# Mutating a minibinder against a Bacillota nucleotidyltransferase domain-containing protein

Target sequence: MKLTRLEQEVLNQFVSHLGQVCPKQIRSVILYGSKARGDSTPDSDLDILLLVKDRRQIDRDKIYDFILDAELEHSIDISLSIYDAKEFDRMTRWQIPFAANVARDGEVLWRV

Starting binder: QPRPSRRRRRLIRRIVRRIARRGGFRRPRGLLALVRRVLGPDDDFEFNPPPDPNAPPNPDDDLYQLRRLLRRRNQ

Here is the predicted structure of the unmutated complex.
Amino acid sequence: MKLTRLEQEVLNQFVSHLGQVCPKQIRSVILYGSKARGDSTPDSDLDILLLVKDRRQIDRDKIYDFILDAELEHSIDISLSIYDAKEFDRMTRWQIPFAANVARDGEVLWRV
Amino acid sequence: QPRPSRRRRRLIRRIVRRIARRGGFRRPRGLLALVRRVLGPDDDFEFNPPPDPNAPPNPDDDLYQLRRLLRRRNQ
């Protein structure tokens, strides 16, 4: 995992924001992809997997308000994917390529 | 329709490229047409990047973000 100081700070703020806007919904927040592997380019997103209890209860507008601000203020691009934790568990058991890559290379930023 | 700011257009392009790499535009063809109208005739934008077979299989969150950006005006 290779993150700049600013990227680390923004991700810490993002995790805090998620806890505030999605109380009792967040099961884990995982960084994956090239930033987690350490083979990113300057053009790479921060790829974030958000595992939740019930995706239908998530206020995505409040999450994307933060993400837009990160882009406009710091040029930090957060790519967000939101899954029910139960669905992701099934994907992992079935070895769906995305889930296998997250299991192999993902860095847990926060978990319940 | 007023064009979004330069920074917002850059973000729209990044999200569109992300969705395209994930195969997400095969279904919402009207959305891609709207993107082309909003961005205008900028010929340095690539809509057909190489696919990424390991990307998240459901593009819904990227599509949601894109639709949200296309609705919001300069803020």

All structures and outcomes here are model predictions, and none has been tested experimentally.

## Helix 1 and the binder's loops

Round 1 is R14Y+N58M. Binder R14 forms salt bridges with target D43, D45 and D77, while the backbone of loop residue N58 hydrogen-bonds to target Y83. The variant is predicted to bind far more weakly, and the model cannot place it reliably. Removing a positive charge from an acidic cluster is a plausible cause, though N58M may contribute.

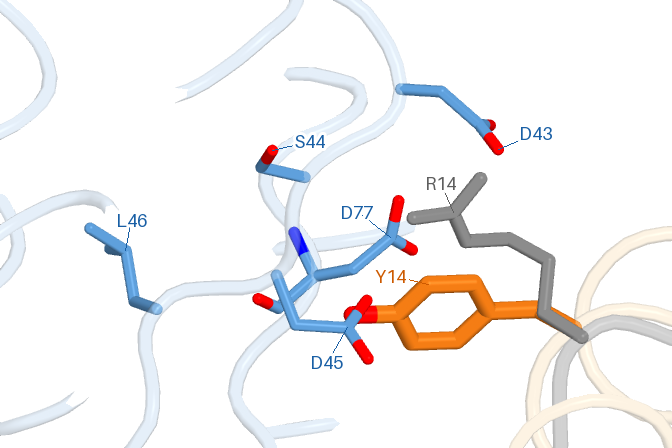
R14Y laid onto the earlier pose near target D43, D45 and D77, with the old side chain gray, the new one orange and target residues blue. These views use one predicted model apiece and draw its polar contacts as dashes; the text follows the consensus of the predictions, so the two can differ.

Round 2 tries A55V, at a loop alanine that only grazes target F98. Predicted binding is weaker. Valine makes the same marginal contact, so the contacts do not explain the loss.

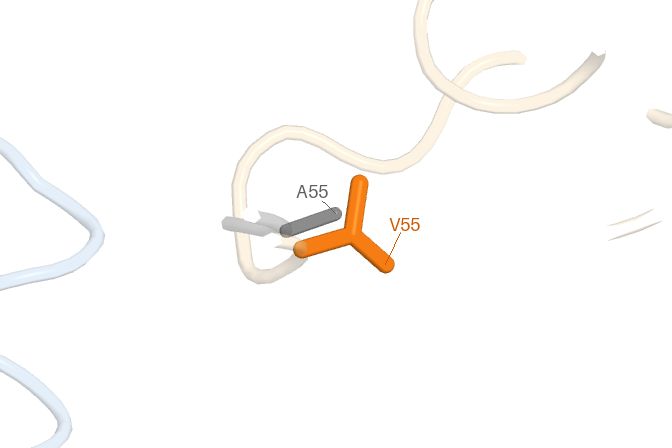
A55V, with no target residue close enough to draw.

Round 3 combines R22Y+D62K. Binder R22 hydrogen-bonds to target S79, and D62 brushes target Y64, S79 and L80. Predicted binding is about the same, and the starting binder remains the working design. Y22 has no lasting contact, while K62 rests against target S79 and hydrogen-bonds to S81 and the L80 backbone. Gain and loss may cancel.

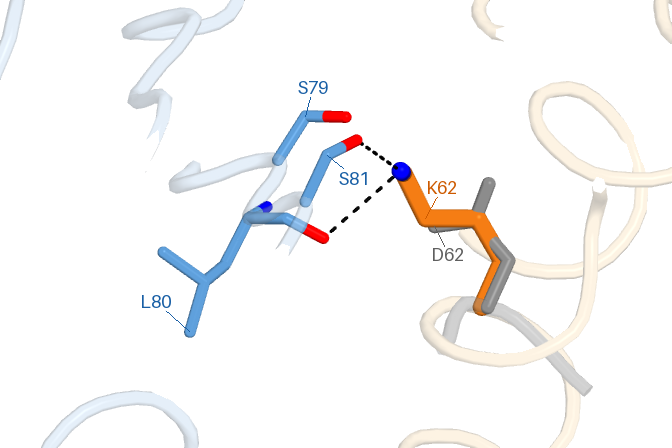
D62K beside target S79, L80 and S81.

## Helices 1 and 3

Round 4 is R18L+R68W+R72I. Binder R18 pairs with target D45, R68 with target D61 and D65, and R72 with target D65. The model predicts much weaker binding. L18 loses contact, W68 lies against target D61, Y64, D65 and L68, and I72 hardly reaches target L68. Hydrophobic packing probably cannot replace so much charge pairing at once.

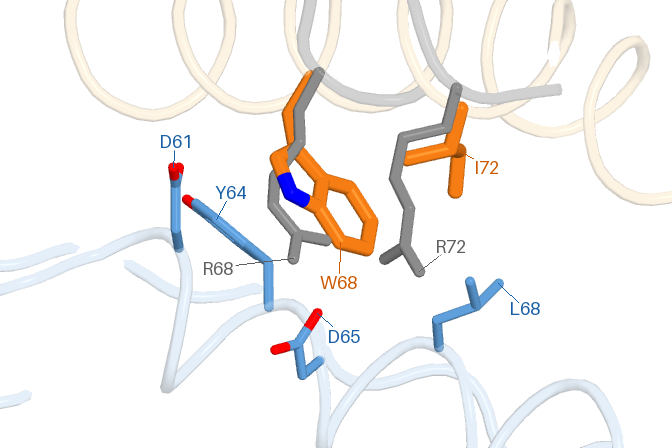
R68W+R72I near target D61, Y64, D65 and L68.

Round 5 tests R18F alone, replacing the arginine that pairs with target D45 and leans on S79. This variant is predicted to bind far more weakly, with no dependable pose. The loss belongs to position 18, likely because phenylalanine offers the aspartate neither charge nor a hydrogen bond.

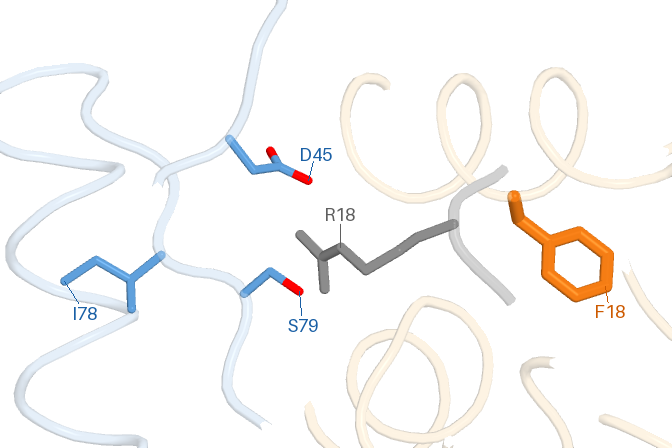
R18F laid onto the earlier pose near target D45, I78 and S79.

Round 6 makes Q65H, where the helix 3 glutamine lies against target Y64. It is predicted to bind more tightly and becomes the working design. Histidine keeps that contact and adds a hydrogen bond to target E71. Its ring seems well suited to a spot between an aromatic and an acidic side chain.

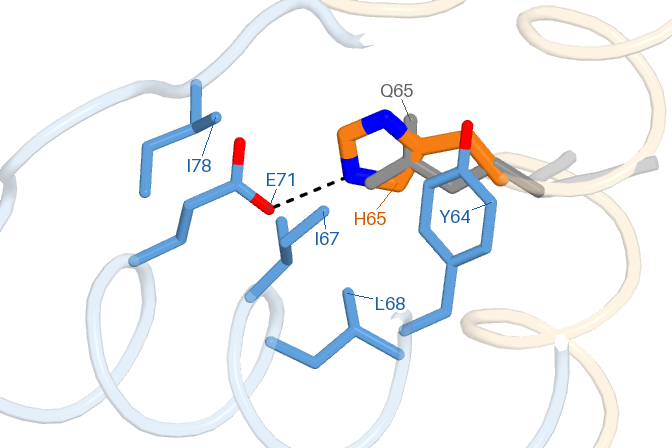
Q65H among target Y64, I67, L68 and E71.

## The long loop and the start of helix 3

Round 7 is P57N+D61N+Y64M. Binder P57 sits against target M91 and F98, and binder D61 forms salt bridges with target R55 and R60. Binder Y64 lies along target R60, D61 and Y64, hydrogen-bonding to that aspartate. Predicted binding is far weaker, and no reliable pose emerges. A hydrophobic contact, a negative charge and an aromatic ring go together, so the blame cannot be divided.

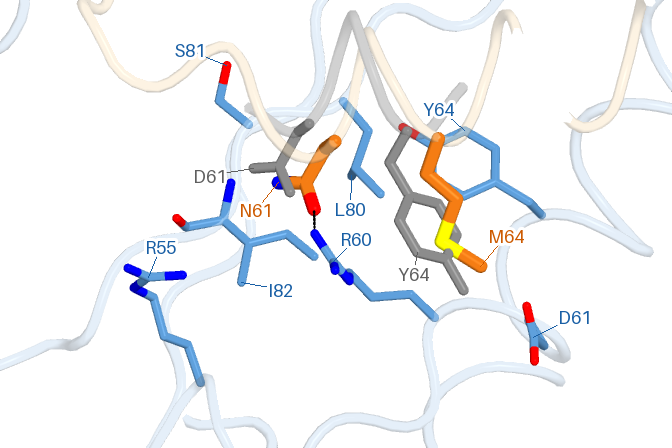
D61N+Y64M near target R55, R60, D61, Y64 and I82.

Round 8 changes only the proline against target M91 and F98, with P57I. The prediction is essentially unchanged, and proline stays. I57 merely skims target Y83, and binder N58 loses its bond to that residue, while H65 gains contact with target L68. The proline's packing appears dispensable.

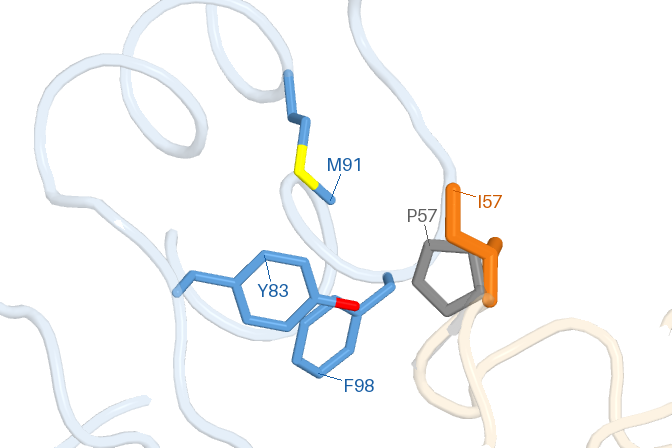
P57I near target Y83, M91 and F98.

## Around target D61, Y64, L68 and L72

Round 9 brings L11N+R18M+R68K. Binder L11 contacts target E71 and L72, R18 pairs with target D45, and R68 pairs with target D61 and D65 while touching Y64 and L68. The variant is predicted to bind much more weakly. The binder shifts to another pose, where none of the new residues holds a contact. Losing R18 is a likely contributor, given round 5.

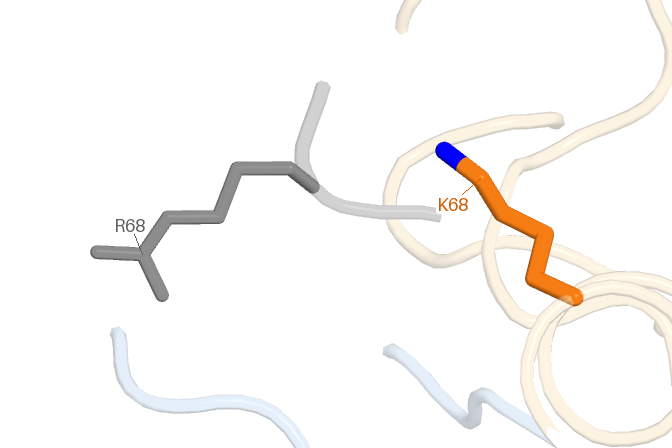
R68K, with the old binder laid onto the new pose and no target residue near enough to draw.

Round 10 uses R68V alone, removing the arginine paired with target D61 and D65. Predicted binding holds level, and the mutation is not kept. Valine touches target L68, and binder R72 picks up a salt bridge with target D65, which may compensate.

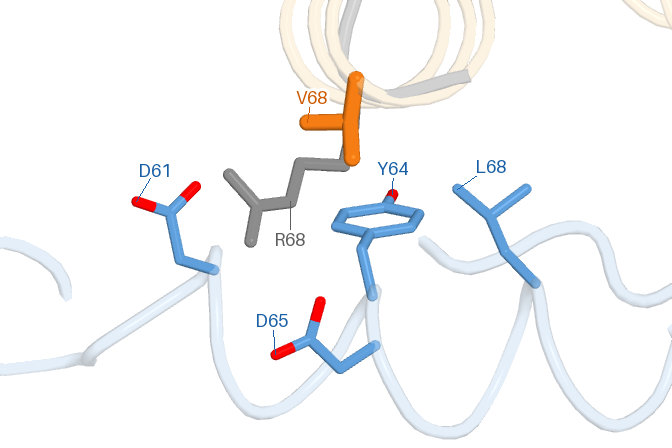
R68V beside target D61, Y64, D65 and L68.

Round 11 is R68M+L69M, replacing the same arginine and a leucine that meets target L68. Predicted binding is similar, so the working design stands. M68 lies against target D61 and Y64, M69 spans target L68 and L72, and binder R72 again pairs with target D65. Position 68 apparently can do without its charge.

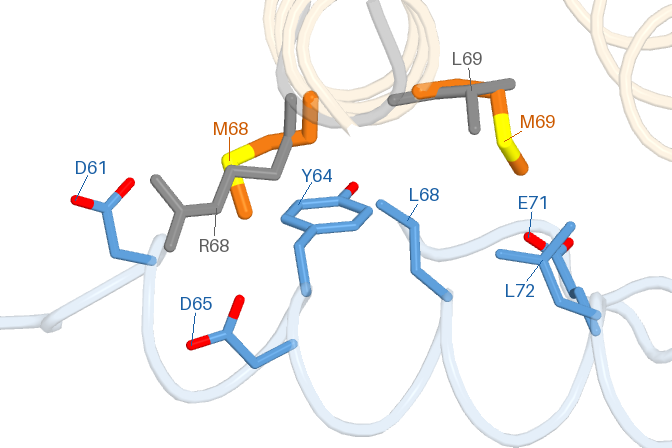
R68M+L69M near target D61, Y64, L68 and L72.

Round 12 tries R8T+Y64L+H65I. Binder R8 grazes target L72, binder Y64 covers target R60, D61 and Y64, and H65 touches target Y64 and bonds to E71. This design is predicted to bind more weakly. T8 stays marginal, L64 touches only target Y64, and I65 contacts target Y64 and L68 without the hydrogen bond. Binder D60 and D61 also lose salt bridges to target R60 and R55, respectively. Aliphatic side chains may fit here less well than the rings.

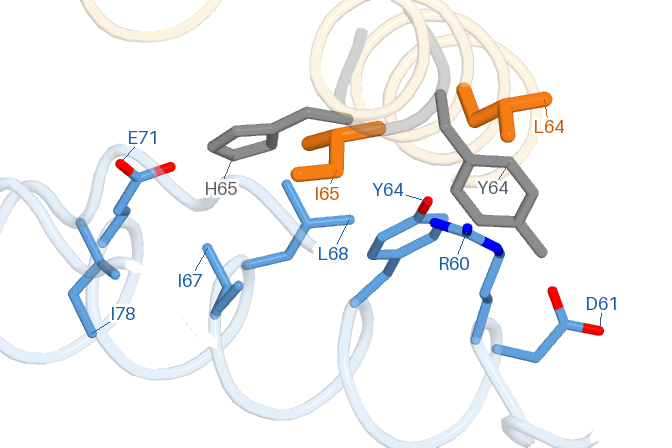
H65I+Y64L near target R60, D61, Y64, L68 and E71.

Round 13 pairs A20L+Y64F. Binder A20 has no stable target contact, while binder Y64 covers target R60, D61 and Y64 and hydrogen-bonds to the aspartate. The pair is predicted to bind more tightly, and both mutations enter the working design. F64 keeps the packing without the hydrogen bonds, suggesting that the ring matters more than the hydroxyl. L20 stays off the interface but could help the binder's fold, so neither mutation earns sole credit.

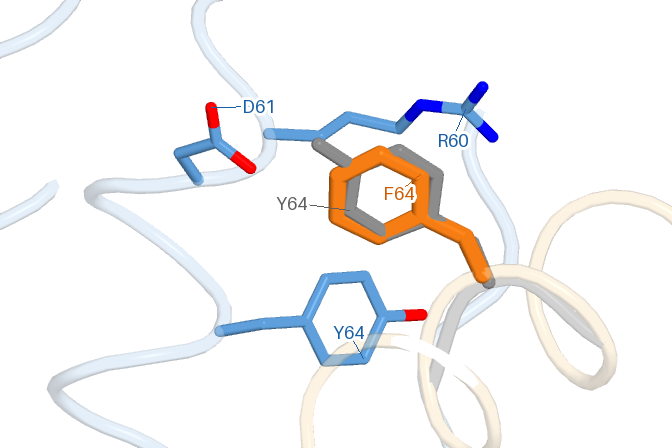
Y64F against target R60, D61 and Y64.

## The target's acidic patches

Round 14 is R13K+R14K+E46D. Of these binder residues, only R14 holds the target, through D43, D45 and D77. Tighter binding is predicted, and all three mutations are carried forward. K14 keeps the salt bridges to target D45 and D77 and the hydrogen bond to the D43 backbone, but loses the D43 salt bridge. K13 and D46 make no steady contact, and binder N58 regains a bond to target Y83 lost in round 13. Lysine evidently suits the cluster, but the contacts do not clearly explain the gain.

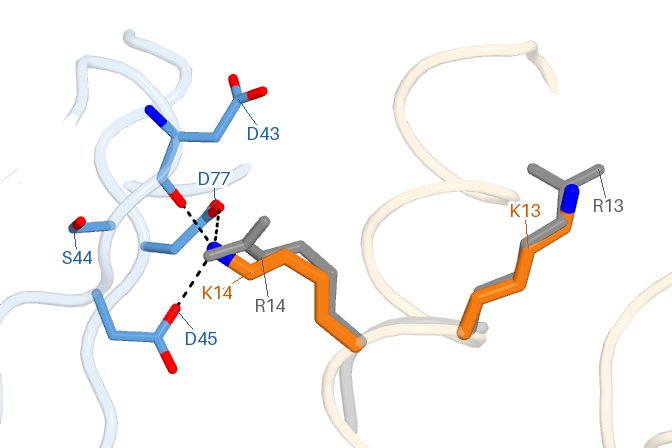
R14K+R13K near target D43, S44, D45 and D77.

Round 15 makes R18Y+D62E. Binder R18 pairs with target D45 and hydrogen-bonds to S79, which D62 only brushes. The variant is predicted to bind far more weakly. Y18 hydrogen-bonds to target D45, and E62 scarcely reaches target S81. A neutral hydrogen bond seems a poor substitute for the salt bridge, although D62E is not tested separately.

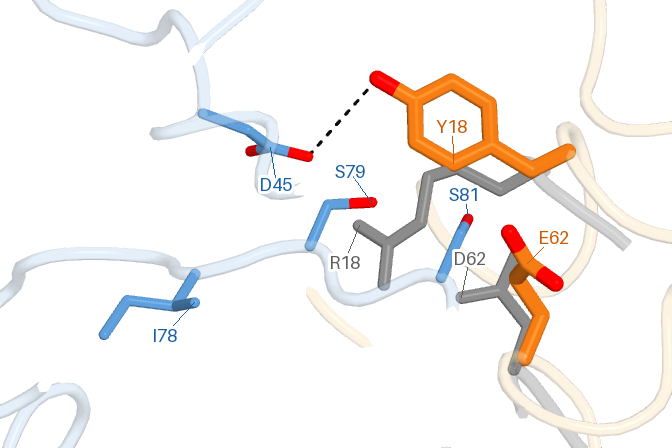
R18Y+D62E near target D45, S79 and S81.

Round 16 is R8A+K14E+A55V. Binder R8 and A55 lightly touch target L72 and F98, respectively, and K14 pairs with target D45 and D77. Predicted binding weakens. A8 and E14 have no lasting contact, and V55 remains marginal. The aspartates probably repel glutamate, but A55V is also unfavorable alone and may account for some of the loss.

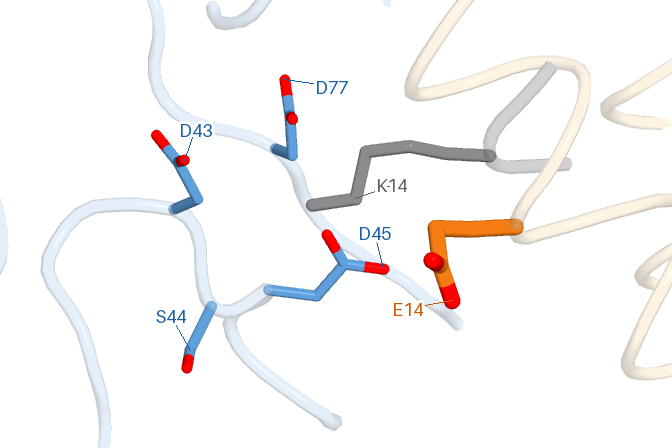
K14E near target D43, S44, D45 and D77.

Round 17 tries V38A+R68K. Binder V38, in helix 2, has no steady target contact, and R68 pairs with target D61 and D65. Much weaker binding is predicted. The pose changes, and neither new residue holds the target. Since position 68 tolerates valine and methionine, V38A may be disturbing the binder's own packing.

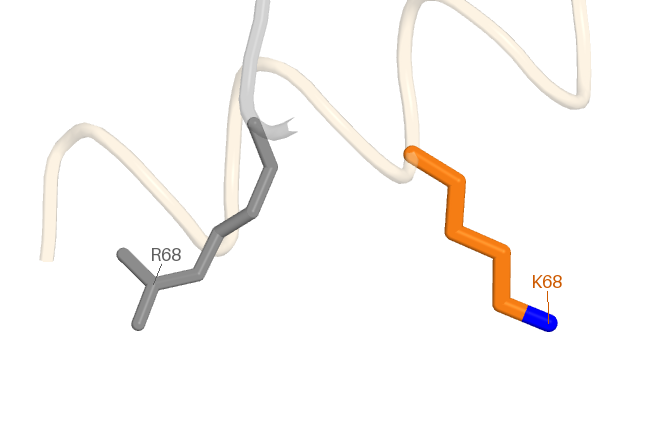
R68K, with the old binder laid onto the new pose and no target residue within drawing range.

Round 18 is R8Q+R68K, changing the arginine that grazes target L72 and the one paired with target D61 and D65. Predicted binding stays about level, and neither mutation is kept. Q8 remains peripheral, while K68 preserves the salt bridges and lies against target Y64 and L68. Lysine can thus work here, which points toward its companion mutations as the trouble in rounds 9 and 17.

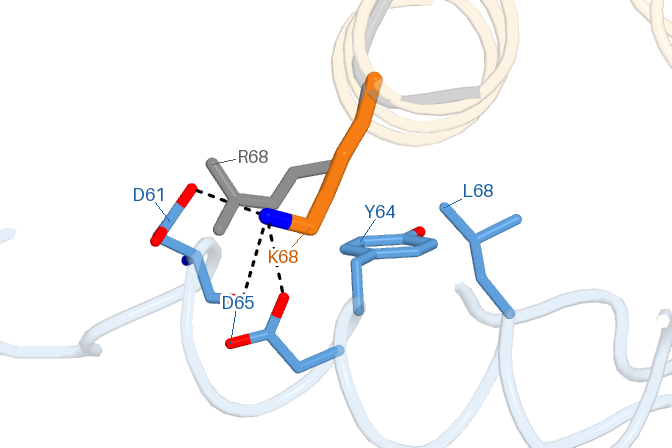
R68K beside target D61, Y64, D65 and L68.

## What this target wants

The best design comes from round 14 and carries R13K+R14K+A20L+E46D+Y64F+Q65H. It is predicted to bind far more tightly than the starting binder, with a confidently modelled interface.

Final binder: QPRPSRRRRRLIKKIVRRILRRGGFRRPRGLLALVRRVLGPDDDFDFNPPPDPNAPPNPDDDLFHLRRLLRRRNQ

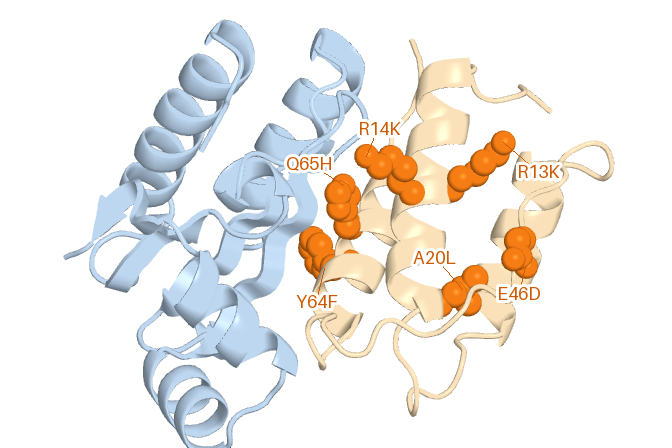
The final complex, with the target pale blue, the binder pale orange and side chains that differ from the start as orange spheres.

On helix 1, the predictions favor positive charge facing the target's aspartates: lysine or arginine at binder position 14 for target D45 and D77, and arginine at 18 for target D45. Every variant replacing R18 is predicted to bind far more weakly, though only R18F is tested alone.

On helix 3, they favor an aromatic ring at binder position 64, over target R60, D61 and Y64, and histidine at 65, between target Y64 and E71. Binder D60 and D61 supply negative charge to target R55 and R60, although their contribution is never isolated. Binder positions 57 and 68 contact the target but tolerate some substitutions.

The predictions argue against neutral side chains at binder positions 14 and 18, glutamate at 14, and valine at 55. With less certainty, they also disfavor aliphatic replacements at 64 and 65 and shrinking V38, even though it lies off the interface.